Scientist: The target is a heavy-metal-associated domain-containing protein from Rhizobacter sp.

Target sequence: MITFKVRDMFSSRSAGTIVKSVKALDSGARVRVNMETHSVEIEPSWARPDALREAIGKAGFTPGLAKVSPPKPPFASDVDLSLP

Starting nanobody, numbered sequentially along the chain: QVQLVESGGGLVQAGGSLRLSCAASGRTFSSYNMGWFRQAPGKEREFVAAIFSGDGFTYYADSVKGRFTISRDNAKNTVYLQMNSLKPEDTAVYYCAADSPGGWLYFGAEDYAYWGQGTQVTVSS

Folding the sequences together gives this model.
């Protein structure tokens, strides 16, 4: 998991713009955004941290340094995709 | 805890319209981000649209942008998906989903905590 602080991401519209730019680079990437901490969490399929940072920059935002951490699990055991 | 029940699915001709509803039960509906997903036979569940609780921002998959509109009525604890200009490739089971409160925006099915049973939409050519 690669996390960027994006201090100039002030709205959900800005988050949507960032997500679109990241997915245009790496369509298999899983993206989550925290609006309270101004954090963009990315689980890439192939893209490197530098390429992801550049994609956020090209979207018009100023990403901080990449923080690399272990992948987050999905909502696995509590998510039942079969009928209740 | 929240429970979600979809309705409004059915059979429609290409070019037609349907309006899906998702009734939510539980407290604090207005604080949840809500989304619509769909799953065609043999395919993975794909993101369709979301409406975010904070600023009410709406976000659409490129395949439905301009044709589908997500909205919410907090007084009725209901989220809607207005589907216009329907195509055969829109045929799927449509699922309503909700995430946990907490300032997060989720764009993938694996991040949503609560799911409905689904409603079938079939678009004939």
């Amino acid at each position: 998991m690669i996390t960027f602080k994006v201090r100039d991401m002030f709205s959900s519209r800005s988050a949507g713009t960032i997500v679109k730019s990241v997915k245009a680079l790496d369509s298999g990437a899983r993206v989550r955004v925290n609006m309270e901490t101004h954090s963009v969490e990315i689980e890439p399929s192939w893209a490197r941290p530098d390429a992801l940072r550049e994609a956020i920059g090209k979207a018009g935002f100023t990403p901080g340094l990449a923080k690399v951490s272990p992948p987050k699990p999905p909502f696995a055991s509590d998510v039942d995709l079969s009928l209740p | 805890q929240v429970q979600l029940v979809e309705s409004g699915g059915g059979l429609v001709q290409a070019g037609g319209s349907l309006r899906l509803s998702c009734a939510a039960s539980g407290r604090t509906f207005s604080s949840y981000n809500m989304g619509w997903f769909r799953q065609a036979p043999g395919k993975e569940r794909e993101f369709v649209a979301a409406i975010f609780s904070g600023d009410g921002f709406t976000y659409y998959a490129d395949s439905v942008k301009g044709r589908f509109t997500i909205s919410r009525d907090n007084a009725k604890n209901t989220v809607y998906l207005q589907m216009n200009s329907l195509k055969p490739e829109d045929t799927a089971v449509y699922y309503c989903a909700a995430d946990s409160p907490g300032g997060w925006l989720y764009f993938g099915a694996e991040d949503y905590a609560y799911w409905g049973q689904g409603t079938q939409v079939t678009v004939s050519s």

Colleague: All structures and binding changes here are computed predictions, not experimental observations.

Scientist: What does the binder mutation E110N do?

Colleague: E110, in CDR3, forms a salt bridge with target R30 and a backbone hydrogen bond with target F75. The mutation is predicted to destabilize the complex, and the mutant has no reliable pose. Asparagine is shorter and neutral, so losing the charge pair is a likely cause.

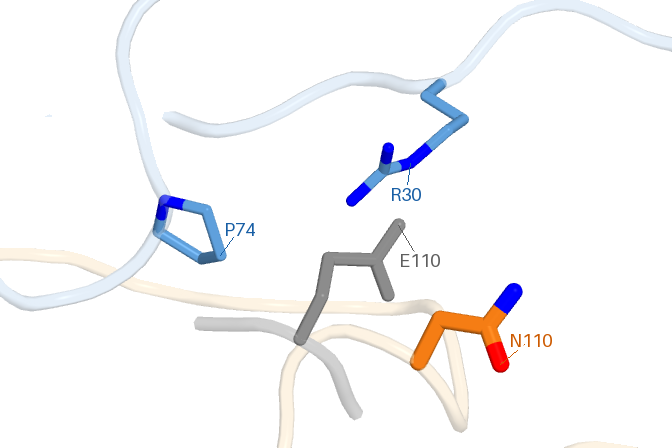
E110N beside target R30 and P74, with the old side chain gray, the new one orange and target residues blue. Only one of the repeated predictions is pictured each time, with dashes for its possible hydrogen bonds; the text counts only contacts that most of the models share.

Scientist: How about Y59T+A113L?

Colleague: Y59 in CDR2 lies against target G16, and A113 in CDR3 against target F75. This mutant comes out behind in the prediction, its placement uncertain. Threonine may fall short of the helix surface that glycine leaves open to a ring, but either mutation could be responsible.

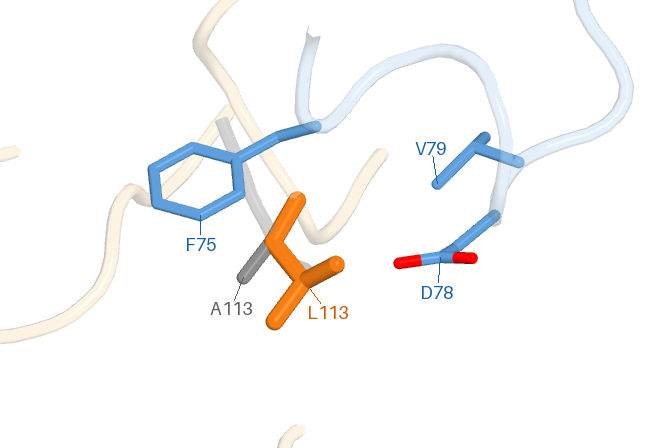
A113L with target F75, D78 and V79.

Scientist: And L105I+Y106I+Y112F, all in CDR3?

Colleague: L105 nestles against target S12 and M35 and makes a backbone hydrogen bond with V33. Y106 rests on target R32, while Y112 only grazes F75. Predicted binding is reduced, and no clear pose emerges. Isoleucine branches close to the backbone, which might fit poorly beside the target's strand, though the three effects cannot be separated.

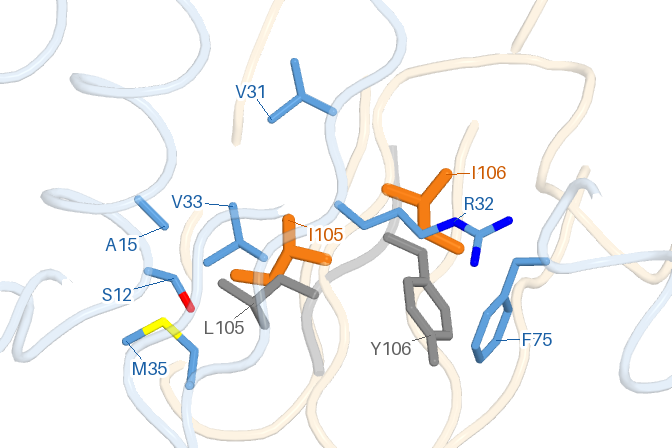
L105I and Y106I among target S12, A15, V31, R32, V33, M35 and F75.

Scientist: What happens with G102N+D111W?

Colleague: In CDR3, G102 brushes target N34 and E36, and D111 makes a salt bridge with target R32. The pair gives a large predicted loss, with no dependable binding geometry. Tryptophan puts neutral bulk where a small acid meets arginine, and replacing glycine may also restrict the loop.

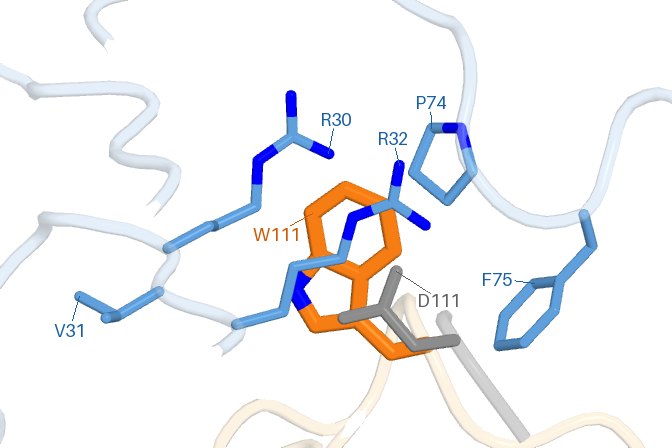
D111W near target R30, V31, R32, P74 and F75.

Scientist: What about F52L+D55S+G103A?

Colleague: In CDR2, F52 lightly contacts target S12, and D55 hydrogen-bonds to that serine, including its backbone. G103 in CDR3 shares a backbone hydrogen bond with target M35. Predicted affinity is much lower, and the pose is unresolved. Serine may be a poor substitute for the aspartate's two acceptor oxygens, but no single mutation is tested alone.

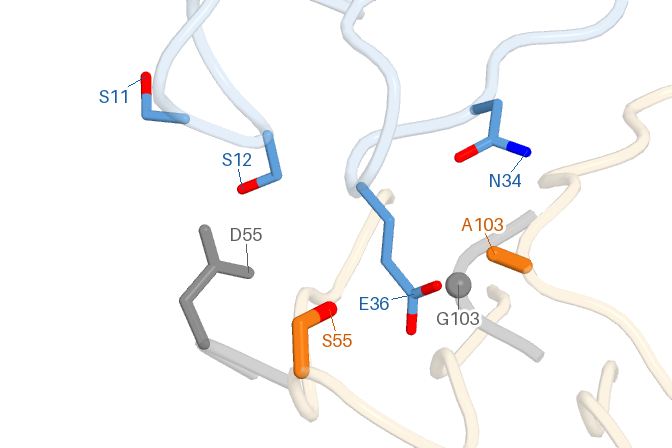
G103A and D55S with target S11, S12, N34 and E36.

Scientist: How does D111N+Y112H fare?

Colleague: D111 pairs with target R32, and Y112 sits at the fringe of target F75. The mutant comes out far behind in the prediction and cannot be placed with confidence. Asparagine keeps roughly the aspartate's shape without its charge, which points to the salt bridge, although the histidine may contribute.

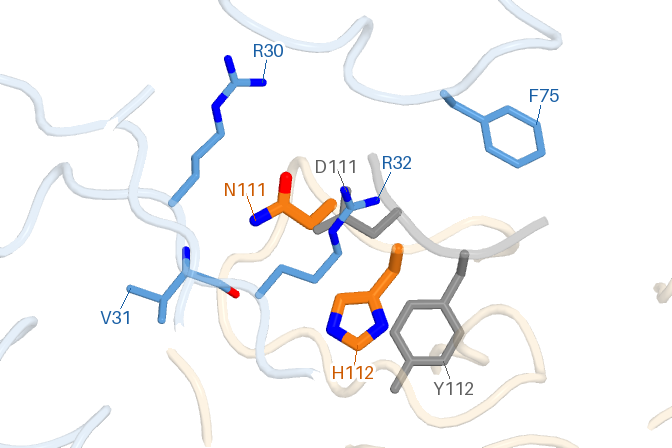
D111N and Y112H beside target R30, V31, R32 and F75.

Scientist: What does F52D+G102K do?

Colleague: Both original residues make only glancing contact, F52 with target S12 and G102 with target N34 and E36. Predicted binding is sharply reduced, without a trustworthy pose. Such light contacts do not explain the result; these residues may help shape their loops.

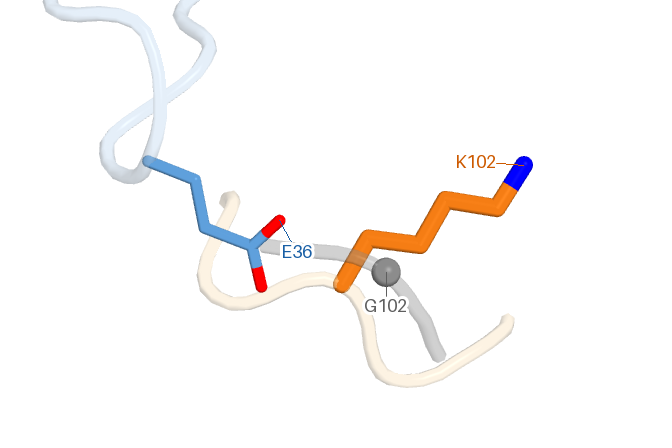
G102K near target E36, with the mutant laid onto the earlier design's pose.

Scientist: And L105S alone?

Colleague: L105 lies against target S12 and M35, its backbone bonded to V33. The result is a predicted loss, with the binder's position left uncertain. Serine could in principle make the same backbone bond, so the missing hydrophobic side chain is the likelier problem.

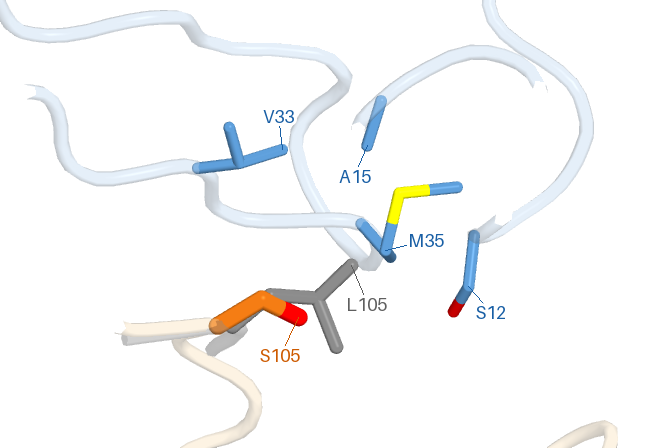
L105S with target S12, A15, V33 and M35.

Scientist: What is the prediction for D55Q+F107L?

Colleague: D55 supplies hydrogen bonds to target S12, and F107 in CDR3 covers V19 on the target's helix. Together the mutations are predicted to destabilize the complex strongly, and no convincing pose remains. Glutamine is longer than aspartate and uncharged, while leucine offers less surface than phenylalanine; either could spoil the fit.

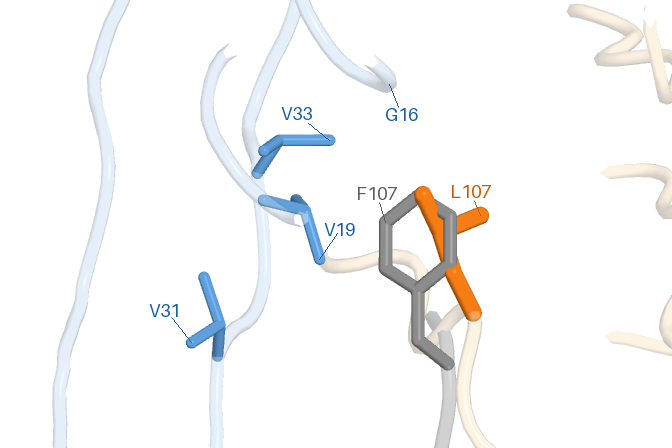
F107L near target G16, V19, V31 and V33.

Scientist: How about L105Q+E110D?

Colleague: L105 contacts target S12, V33 and M35, and E110 reaches target R30 and the F75 backbone. Predicted affinity is lower, and the arrangement is in doubt. Glutamine brings a polar group to a hydrophobic contact, echoing L105S. Aspartate keeps the charge with less reach, but its own effect is unknown.

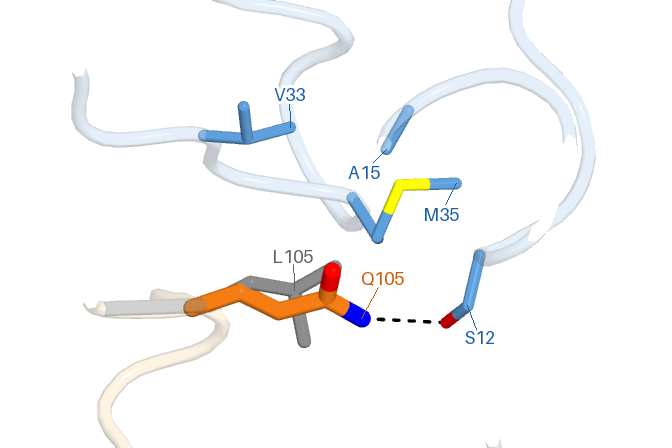
L105Q among target S12, A15, V33 and M35.

Scientist: What about G103L+F107W+D111V?

Colleague: G103 bonds to the target's M35 backbone, F107 touches target V19, and D111 pairs with target R32. This is a large predicted loss, with no settled pose. Removing the acid at binder position 111 again seems a likely contributor, and the two bulkier residues might add crowding.

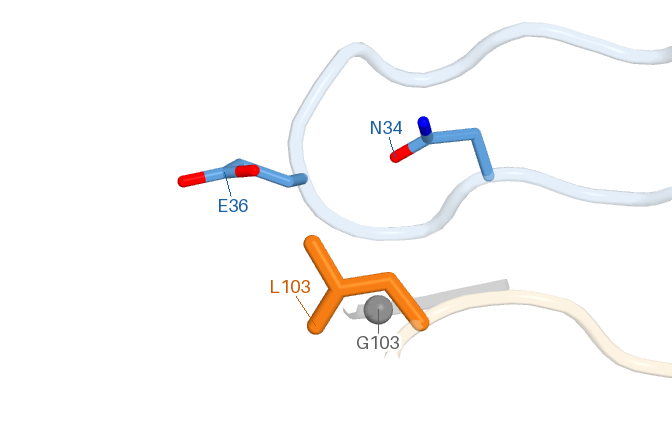
G103L beside target N34 and E36.

Scientist: And F57T+Y59Q+E110Y?

Colleague: The CDR2 rings lie along the target's helix, F57 on S12 and R13 and Y59 on G16, while E110 holds target R30. The mutant falls far behind in the prediction and lacks a credible pose. Two ring contacts and a salt bridge are at stake together, so the blame cannot be divided. The starting nanobody remains the best design so far.

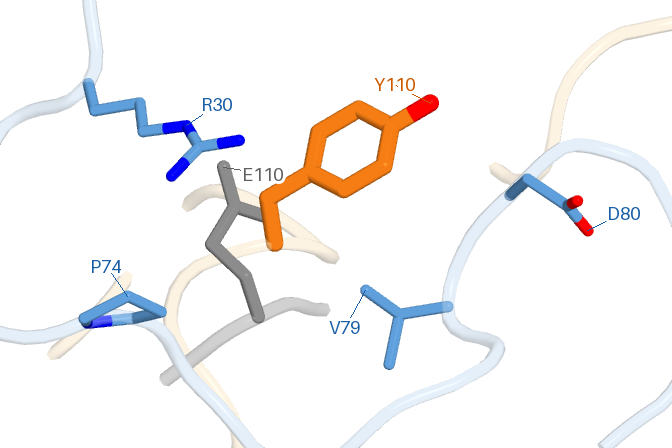
E110Y with target R30, P74, V79 and D80.

Scientist: What does S100R+G103P+Y106F do in CDR3?

Colleague: S100 has no lasting contact with the target, G103 makes its backbone bond with target M35, and Y106 rests on target R32. Predicted binding is greatly improved, making this the best design so far.

R100 hydrogen-bonds to the target's F75 backbone. P103 keeps the M35 bond and adds contact with target N34 and E36, and F106 touches both R32 and F75. Elsewhere, binder D62 gains a salt bridge with target K20. Binder W104 now meets target F75, whose backbone gains a hydrogen bond with binder D111 and loses the one with binder E110. Proline may stiffen the loop while the other changes help gather in F75, but the credit belongs to the set.

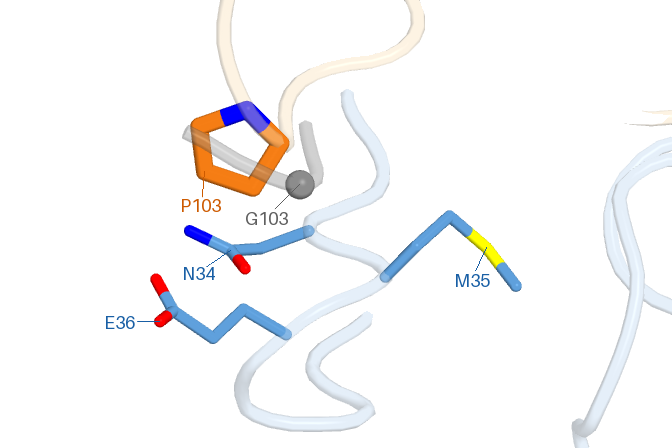
G103P with target N34, M35 and E36.

Scientist: On that new background, what about L105I+F106L?

Colleague: L105 still contacts target S12, V33 and M35, and F106 spans target R32 and F75. Predicted affinity is lower than for the best design so far. Both replacements keep the same partners, but binder D111 no longer presses against target F75. Side-chain shape probably matters here, as well as hydrophobicity.

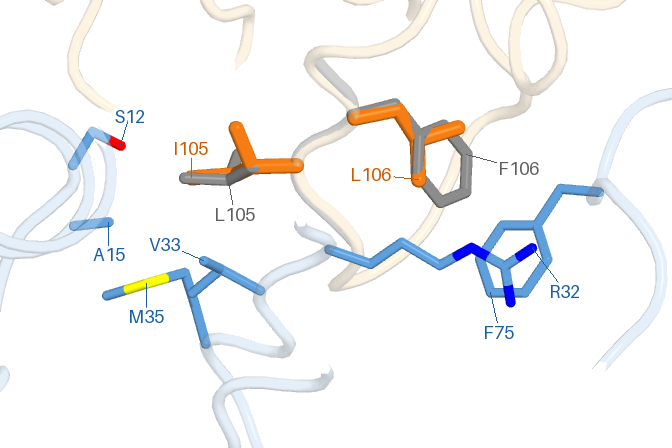
L105I and F106L among target S12, A15, R32, V33, M35 and F75.

Scientist: How does R100H+Y114W compare?

Colleague: These CDR3 residues each hydrogen-bond to the target's backbone, R100 at F75 and Y114 at P84. The mutant comes out behind in the prediction. H100 only skims target F75 and A76, W114 finds no stable contact, and binder D111 loses its close fit against F75. Histidine's shorter reach and the missing tyrosine hydroxyl plausibly cost the two bonds.

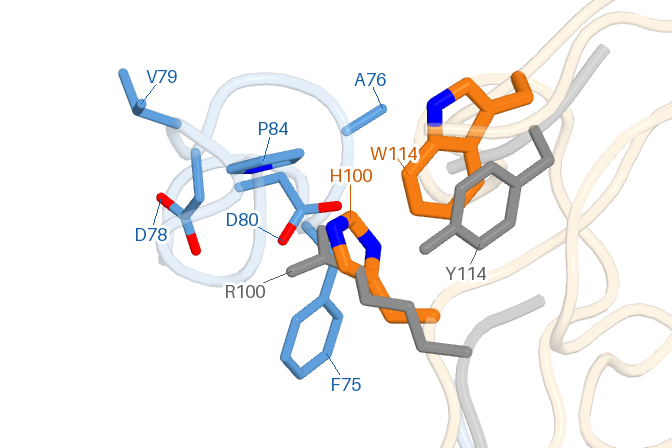
R100H and Y114W near target F75, A76, D78, V79, D80 and P84.

Scientist: And A113F?

Colleague: In the best design so far, A113 makes only faint contact with target A76. The mutation is predicted to stabilize the complex and is carried forward. F113 sits firmly against A76, probably filling space that alanine leaves open. Leucine at this position accompanies a predicted loss, but with Y59T and on the starting background, so that result does not rule out a larger residue.

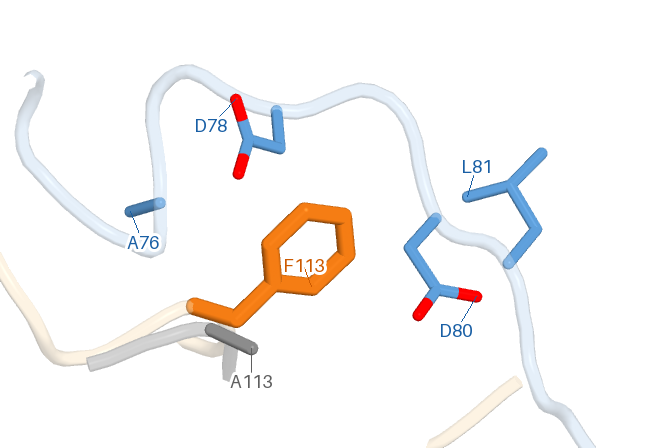
A113F with target A76, D78, D80 and L81.

Scientist: What happens on adding Y32H+F57Y?

Colleague: Binder Y32, in CDR1, has no regular partner on the target, and F57 lies over target S12 and R13. There is a large predicted gain, and this becomes the best design so far. H32 also stays clear of the target, while Y57 keeps both contacts and extends to G16. Broader coverage of the helix may help, though that small addition hardly explains the size of the gain, and H32 could act indirectly.

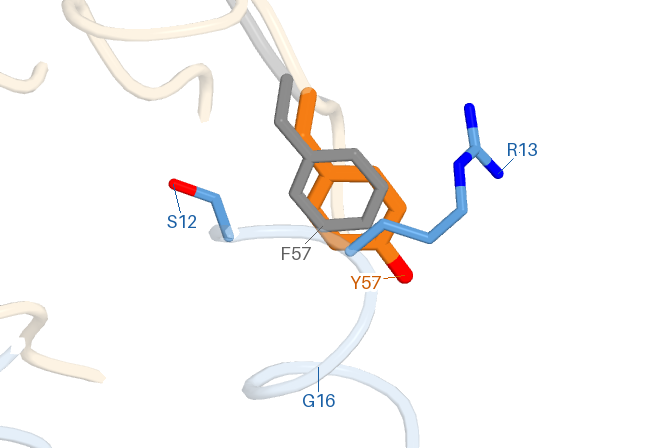
F57Y beside target S12, R13 and G16.

Scientist: What does Y112G do?

Colleague: Y112 now just brushes target A76. Predicted binding is greatly reduced, and the mutant has no well-defined pose. That slight contact cannot account for it. The tyrosine may support CDR3 from within, and glycine would remove that support while making the backbone more flexible.

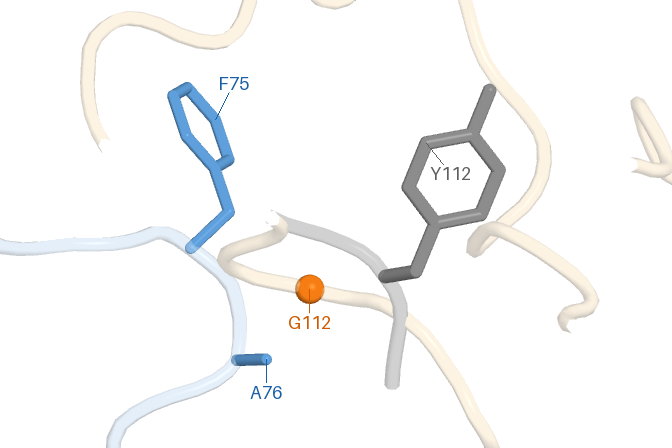
Y112G near target F75 and A76, with the mutant laid onto the earlier design's pose.

Scientist: Which design is best overall?

Colleague: The one carrying Y32H+F57Y+S100R+G103P+Y106F+A113F. It comes out far ahead of the start in the prediction, with a confidently modelled interface.

Its sequence is: QVQLVESGGGLVQAGGSLRLSCAASGRTFSSHNMGWFRQAPGKEREFVAAIFSGDGYTYYADSVKGRFTISRDNAKNTVYLQMNSLKPEDTAVYYCAADRPGPWLFFGAEDYFYWGQGTQVTVSS

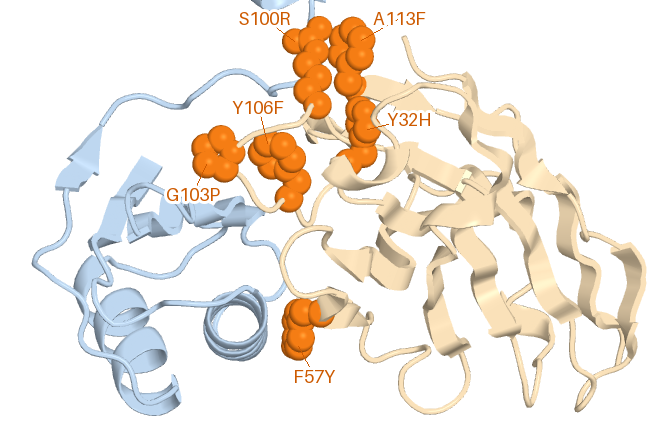
The whole final complex, with the target pale blue, the binder pale orange and side chains that differ from the start as orange spheres.

Scientist: So what does this target want from a binder?

Colleague: The predictions favor a CDR3 that combines backbone hydrogen bonds with close side-chain packing. Binder P103 and L105 bond to the backbones of target M35 and V33, with leucine preferred at 105. W104, never varied, spreads over target R32, V33, N34, E41 and F75. Phenylalanines suit binder positions 106, against target R32 and F75; 107, against V19; and 113, against A76.

Complementary charges surround these contacts. In the final model, binder E110 pairs with target R30, D111 with target R32, framework D62 with target K20, and R100 with target D78. In CDR2, the favored design has the small acid D55 and the ring of F52 at target S12, with Y57 and Y59 along the helix.

The predictions argue against neutralizing binder E110 or D111, making L105 polar, or stripping away Y112 despite its minimal target contact. Replacing D55 or G102, or swapping interface rings for nonaromatic residues, also looks unfavorable, though that evidence comes only from combined mutations.